Target: a DUF4286 family protein from Duncaniella, possibly a single domain of it.

Target sequence: MTILNTTYYVHETVDAEFRRWVTDVYFPSALNIGGLVKPVFARISMPPQEGMSGYAVQLMAENKETAELWHDNHAADLRAKLSGLMGEKMLFFTTYMEILNP

Starting minibinder: MSAKKREALAAIERYRKKVERLAKSGKISPKELARRQFQVQILTASADEDLGDKGYVSVRAIATLWFAN

In silico complex, binder last:
């Protein structure tokens, strides 16, 4: 299985709104589209700047190709309203990680 | 490439060069240097996404802020 991970760094002033978006909009919408399972929402311990928080927002796909297609087809649309609201207060990027557990 | 993406990449490059100068100066602690190198990494990774113009304006703004501090 492959982890579709998006890392977000957000200013403290929008932190609560970002966290609500992840739980109330992103995860429900992503699960409804299909192809992804097992959401993980974690705070990153090392912030890039005082007054910012980092988050790992993860879902699992059968393989990397599935994760990439899902991301390419859906991620920008789901984030479009959030990006407009956050403006200069949010950075994000996506990485793919293969699960190596037997 | 959009004009906003070019502006964001230019702002990141300007900060990357500042961080490189700080590293060569020896006047910055290893911990603070690592933090700034990490900042350049995350800006670069973010600019590699298909963000649209508003996203690239955001990257430019944050890169400019970090350069100034």
């Amino acid at each position: 299985m492959t982890i579709l991970n998006t890392t977000y760094y957000v200013h403290e002033t929008v932190d609560a709104e970002f966290r609500r978006w992840v739980t109330d909009v992103y995860f429900p919408s992503a699960l409804n589209i299909g192809g992804l399972v097992k959401p993980v929402f974690a705070r990153i311990s090392m912030p890039p700047q005082e007054g910012m928080s980092g988050y790992a927002v993860q879902l699992m796909a059968e393989n990397k190709e599935t994760a990439e297609l899902w991301h390419d087809n859906h991620a920008a649309d789901l984030r479009a309203k959030l990006s407009g609201l956050m403006g200069e207060k949010m950075l994000f990027f996506t990485t793919y990680m293969e699960i190596l557990n037997p | 490439m959009s004009a906003k993406k070019r502006e964001a990449l230019a702002a990141i490059e300007r900060y990357r060069k500042k961080v490189e100068r700080l590293a060569k100066s020896g006047k910055i602690s290893p911990k603070e240097l690592a933090r700034r190198q990490f900042q350049v990494q995350i800006l670069t990774a973010s600019a590699d996404e298909d963000l649209g113009d508003k996203g690239y304006v955001s990257v430019r703004a944050i890169a400019t802020l970090w350069f100034a501090n």

All structures and binding outcomes described here were predicted by computation, and none was measured in an experiment.

## Round 1: A45R and F67K

The starting design served as the first template. A45, in the binder's second helix, lay against the target's F93, while F67, in the third helix, had no consistent contact with the target.

Predicted binding was greatly reduced, and the template was kept. The variant could not be placed on the target with confidence. A long, charged arginine may be awkward where a methyl group had met an aromatic ring, but either change could have been responsible.

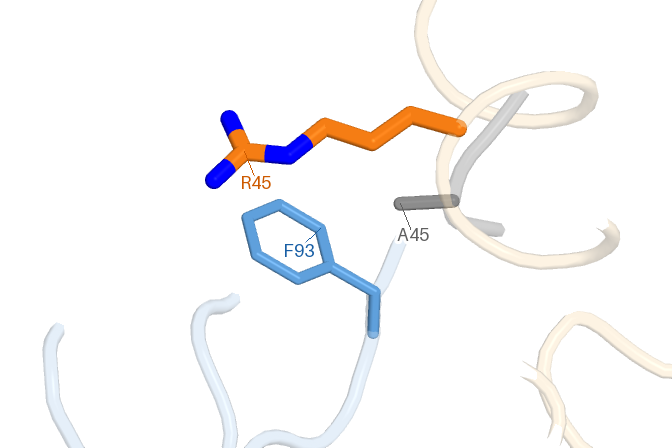
A45R beside the target's F93, with the old side chain in gray, the new one in orange and the target in blue. Dashes in these pictures mark polar contacts in a single prediction; only those that persist from model to model count as bonds in the text.

## Round 2: F38A and Q39M

These neighbors in the second helix both rested on P48, in a target loop. Q39 also formed hydrogen bonds to the backbone of P48 and to the target's Q49.

The pair was predicted to bind far worse and was dropped. No reliable binding arrangement emerged. Alanine lacks the ring that covered the proline, and methionine cannot reproduce the hydrogen bonds of an amide, so both changes plausibly loosened the hold on this loop.

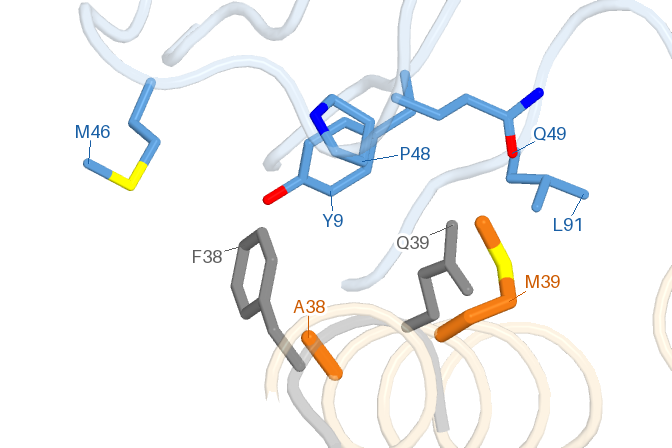
F38A and Q39M with the target's Y9, M46, P48, Q49 and L91.

## Round 3: F67K

This round changed only F67, the third-helix residue that made no steady contact with the target.

The modelled interaction got much weaker, and the starting design remained the template. The variant had no dependable position on the target. Lost contacts could not explain this, though the result showed that F67K alone could have accounted for round 1.

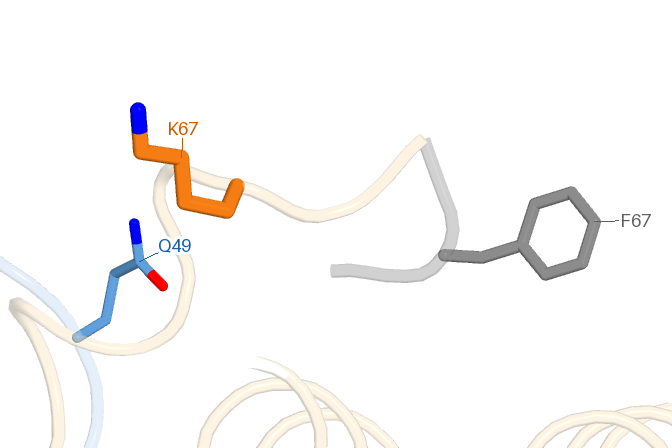
F67K near the target's Q49, with the variant laid onto the template's pose.

## Round 4: R14Q and L65R

R14 sat in the binder's first helix and L65 in its third. Neither touched the target consistently.

Predicted binding improved, and the variant became the template, carrying both changes forward. Q14 stayed out of the interface, while R65 just grazed E88 in a target loop. A positive side chain near that glutamate could supply electrostatic attraction that leucine could not. The contact was marginal, however, and the effect of R14Q was not separated from it.

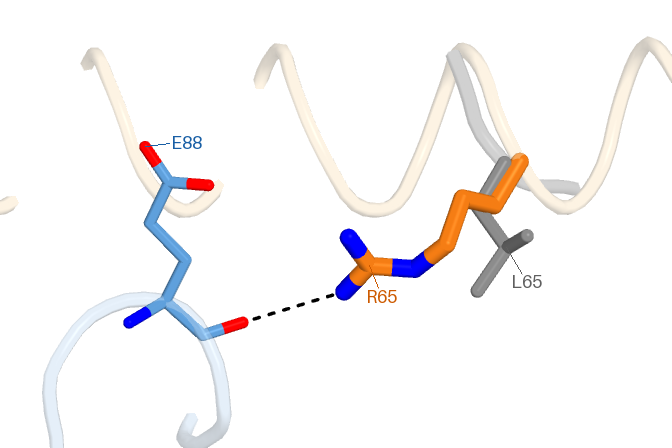
L65R beside the target's E88.

## Round 5: I42V

I42, in the second helix, packed against the target's Y9 and P48. The change shortened it by one carbon while keeping it branched and hydrophobic.

This was predicted to strengthen binding, and V42 joined the template. The valine still touched Y9 but exchanged P48 for the target's strand residues L91 and F93. The binder's E49 gained a hydrogen bond to H71, a salt bridge with R79 and packing against F92. Meanwhile, the binder's S58 lost its hydrogen bond to the target's M90 backbone, and V59 lost touch with L91. The smaller side chain probably let the helix settle differently against the strands, bringing E49 within reach of its polar partners.

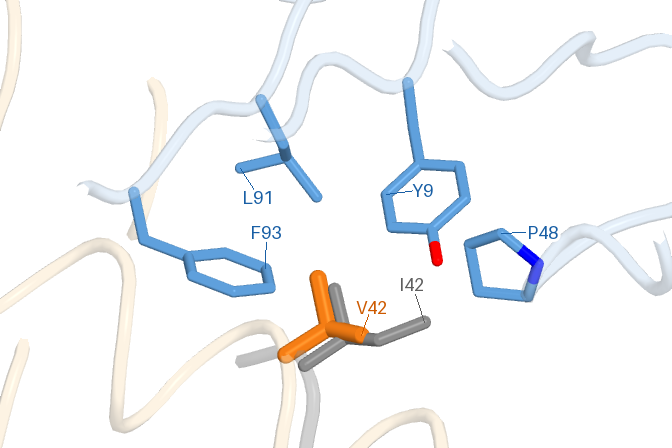
I42V among the target's Y9, P48, L91 and F93.

## Round 6: S46W and E49T

The binder's S46, in the second helix, hydrogen-bonded to the backbone of the target's F92. E49, in the following loop, hydrogen-bonded to H71 and to both the side chain and backbone of T94. It also paired with R79 and lay against F92 and F93.

Together the changes were predicted to be very harmful, so neither was kept. The model found no convincing complex. Tryptophan may be too large for a site so near the target's backbone, and threonine has neither the reach nor the charge of glutamate. Their separate costs were unknown.

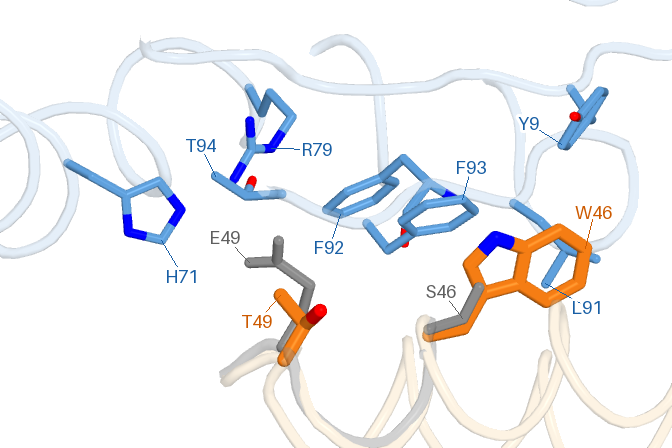
S46W and E49T, laid onto the template's pose, with the target's Y9, H71, R79 and L91 through T94.

## Round 7: F38V

In the current template, the ring of F38 in the second helix packed against both Y9 and P48 of the target.

Valine here was predicted to weaken binding sharply, and the template stood. V38 made no lasting contact with the target. Hydrophobic character alone was apparently insufficient: the position seemed to need the reach and broad face of a ring to meet the tyrosine and proline. That reading also fitted F38A in round 2.

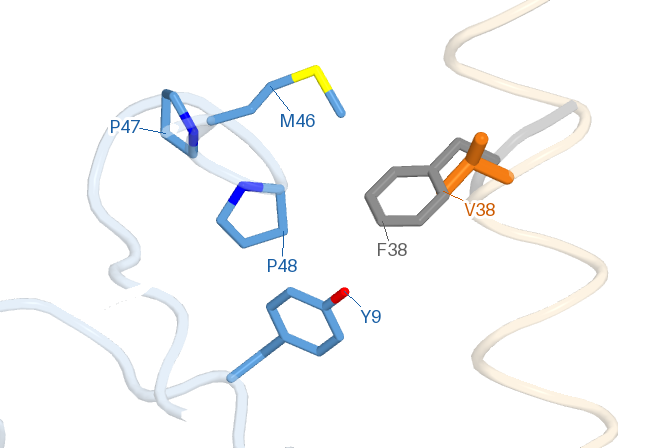
F38V with the target's Y9, M46, P47 and P48.

## Round 8: Q39F and I62L

Q39, in the second helix, lay on the target's P48 and hydrogen-bonded to its backbone. I62, in the third helix, touched the target's E88 and L91.

The variant was predicted to bind much worse and was set aside. F39 packed against the target's Q49 and L91, giving up the contacts with P48. L62 kept the same partners as isoleucine, but the binder's W66 came away from P48 and L91. The lost hydrogen bond and the disturbance of W66 pointed toward Q39F, although a contribution from I62L could not be excluded.

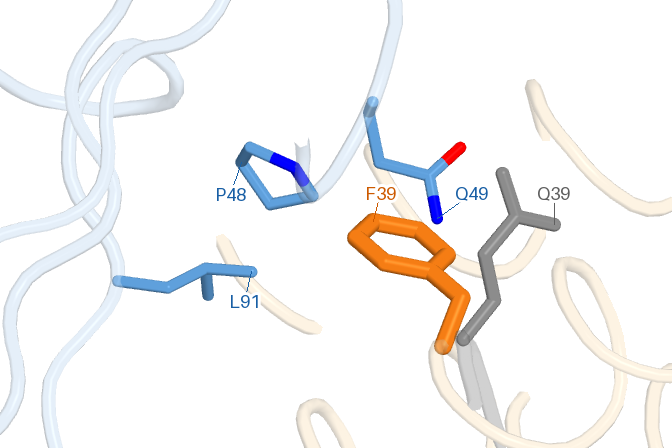
Q39F with the target's P48, Q49 and L91.

## Round 9: E49I

The binder's loop residue E49 was changed alone. Its carboxylate engaged the target's H71, R79 and T94, and the residue also rested against F92 and F93.

Predicted binding fell steeply, and glutamate was retained. No trustworthy pose was obtained. Isoleucine could in principle pack against the phenylalanines, but its side chain can form neither hydrogen bonds nor a salt bridge. The polar interactions therefore appeared to be central to this position.

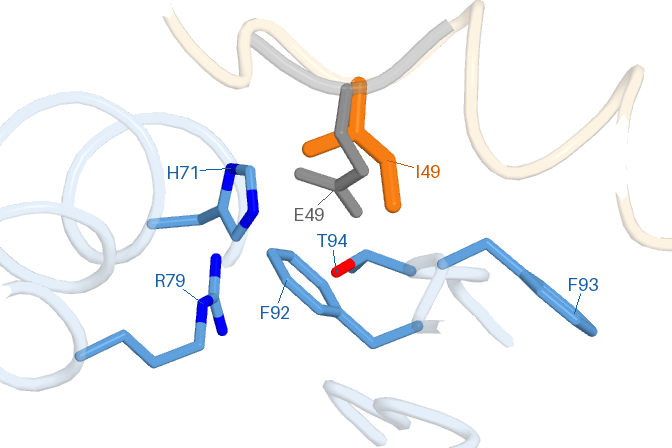
E49I, laid onto the template's pose, with the target's H71, R79, F92, F93 and T94.

## Round 10: E49K and A61Q

This round reversed the charge of the binder's E49, the partner of the target's H71, R79 and T94. It also enlarged A61, a third-helix residue lying against the target's E88.

The modelled interaction became far weaker, leaving the template as it was. The variant's placement was uncertain. Lysine would be expected to repel R79 where glutamate had attracted it. Since replacing E49 had been so costly by itself, little could be concluded about A61Q.

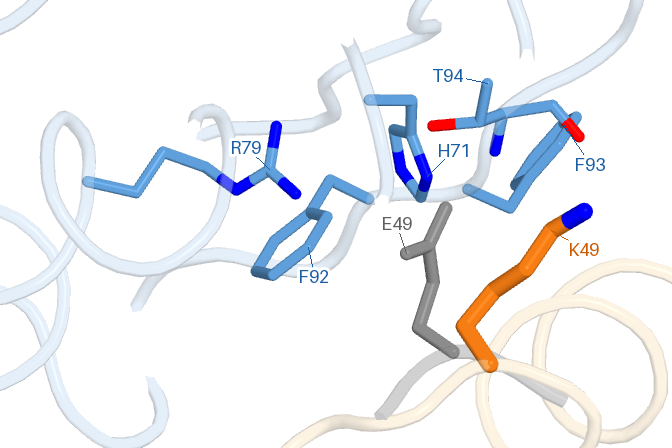
E49K, laid onto the template's pose, with the target's H71, R79, F92, F93 and T94.

## Round 11: A45R and L51G

A45 in the second helix touched the target's F93, and L51 in the binder's loop packed against the adjacent F92.

Predicted binding was severely reduced, and both changes were discarded. The binder did not settle into a credible pose. Glycine removed the side chain covering F92 and may have made the loop carrying E49 more flexible. Arginine may also have crowded the area around F93.

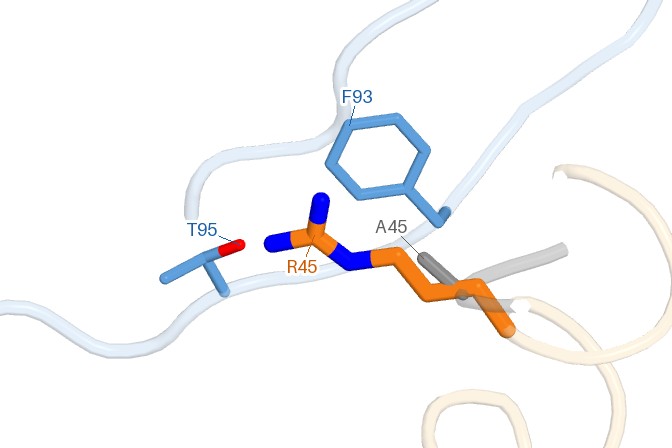
A45R with the target's F93 and T95.

## Round 12: A45R and S58V

The arginine substitution at A45, which faced the target's F93, was now paired with a change to S58, a third-helix residue resting on the target's E88.

This combination was predicted to bind far worse than the template and was not adopted. R45 still packed against F93, V58 touched G87, and F38 picked up the target's M46. However, the binder's V42 and W66 both lost L91, and E49 lost its salt bridge with R79. Arginine could thus be accommodated, but one or both changes seemed to shift the binder away from more valuable contacts.

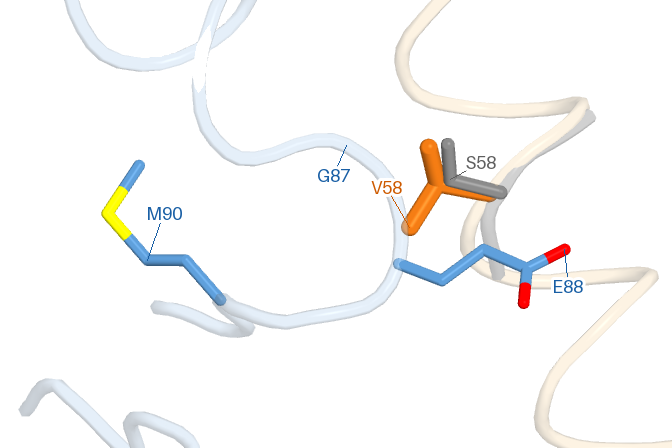
S58V with the target's G87, E88 and M90.

## Round 13: A8L and F67K

A8 in the first helix and F67 in the third both lacked steady contact with the target.

The modelled interaction got stronger, and this variant became the template. Neither L8 nor K67 engaged the target, although the binder's V59 regained its packing against L91. The new residues' own contacts did not explain the gain. F67K had been predicted to be very harmful in round 3, so its effect apparently depended on the surrounding sequence, which now included A8L, R14Q, I42V and L65R. An indirect effect on the binder's helix packing was possible but not established.

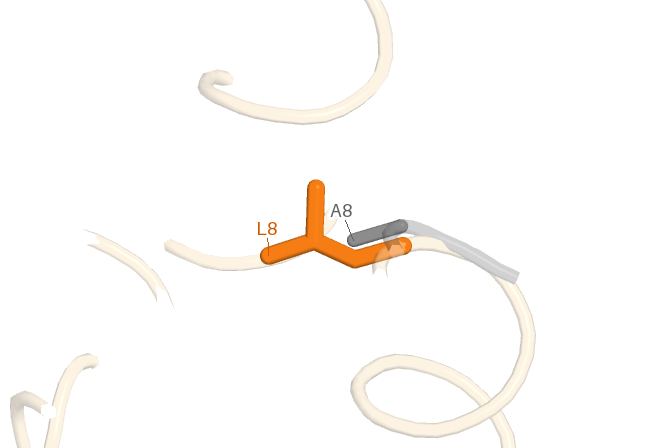
A8L, with no target residue close enough to be drawn.

## Round 14: E49L and L51R

Both changes fell in the binder's loop. E49 made polar contacts with the target's H71, R79 and T94 and touched F92 and F93, while L51 rested on F92.

The pair was predicted to weaken binding drastically, and the template was unchanged. No well-defined complex was found. Leucine, like isoleucine earlier, could not stand in for the carboxylate. R51 also put a charge where a hydrophobic side chain had met a ring, though losing E49 was probably enough by itself.

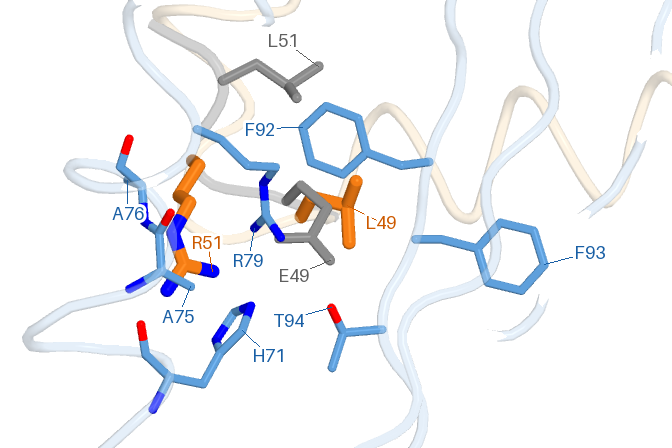
E49L and L51R, laid onto the template's pose, with the target's H71, A75, A76, R79, F92, F93 and T94.

## Round 15: R35I and Q39R

In the second helix, R35 only brushed the target's P48, whereas Q39 packed against it and hydrogen-bonded to its backbone.

Predicted binding was much poorer, so the variant was not carried forward. The binder took up a different pose, with I35 against the target's H11 and R39 hydrogen-bonded to the backbone of E88. These contacts came with the repositioning and did not add to the earlier interface. Q39 may have helped fix the binder's orientation, but R35I could also have contributed to the shift.

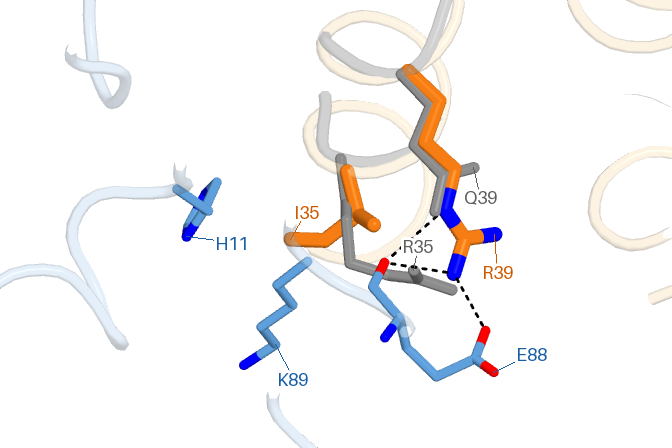
R35I and Q39R with the target's H11, E88 and K89, the old binder laid onto the new pose.

## Round 16: A45M and W66R

A45 in the second helix lay against the target's F93. W66, in the third helix, packed against the target's P48, Q49 and L91 and hydrogen-bonded to Q49.

The changes were predicted to be strongly harmful, and the template was retained. The variant could not be docked reliably. Arginine can donate hydrogen bonds, but it is probably a poor replacement for the broad indole surface spanning the target's loop and strand. Methionine may have added crowding near F93.

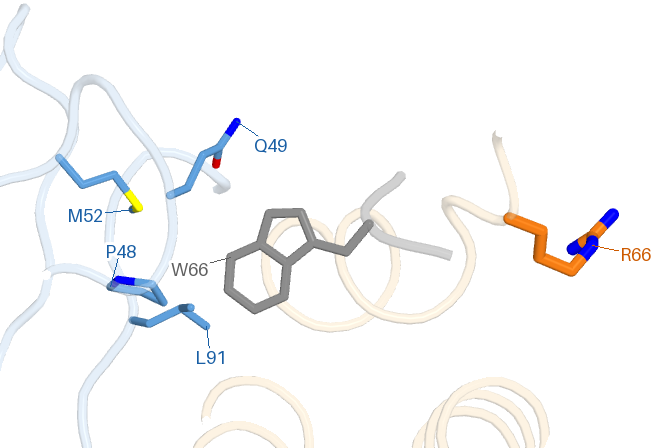
W66R, laid onto the template's pose, with the target's P48, Q49, M52 and L91.

## The final design

The best design was the template from round 13, carrying A8L, R14Q, I42V, L65R and F67K. It was predicted to bind far better than the starting design, with a confidently modelled interface in which R65 formed a salt bridge with the target's E88.

Final sequence: MSAKKRELLAAIEQYRKKVERLAKSGKISPKELARRQFQVQVLTASADEDLGDKGYVSVRAIATRWKAN

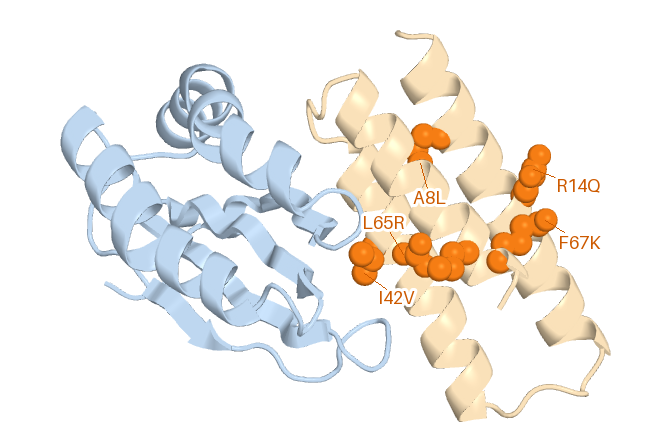
The final complex, with the target in pale blue, the binder in pale orange and the side chains that differ from the start as orange spheres.

## What the predictions favor

The predictions favored a binder that covers the target's Y9, P48 and L91 through F93 with well-fitted hydrophobic side chains and anchors that patch with polar contacts. The clearest evidence came from single changes. Binder position 38 needed a large ring against Y9 and P48, position 42 did better with compact valine than with isoleucine, and position 49 needed glutamate to meet H71, R79 and T94.

Paired changes gave more tentative support for keeping the binder's Q39 and S46 as hydrogen-bond partners for the target's backbone, a small A45 against F93, a hydrophobic L51 against F92, and W66 across the target's P48, Q49 and L91. In the third helix, V59 and I62 covered L91, while S58, A61 and the positive R65 met E88.

The changes to avoid were removing or reversing the charge at binder position 49, shrinking F38 and, less certainly, enlarging positions 45 and 46 or replacing Q39, L51 or W66. Residues outside the interface also needed care, since the predicted effect of F67K depended on the sequence around it.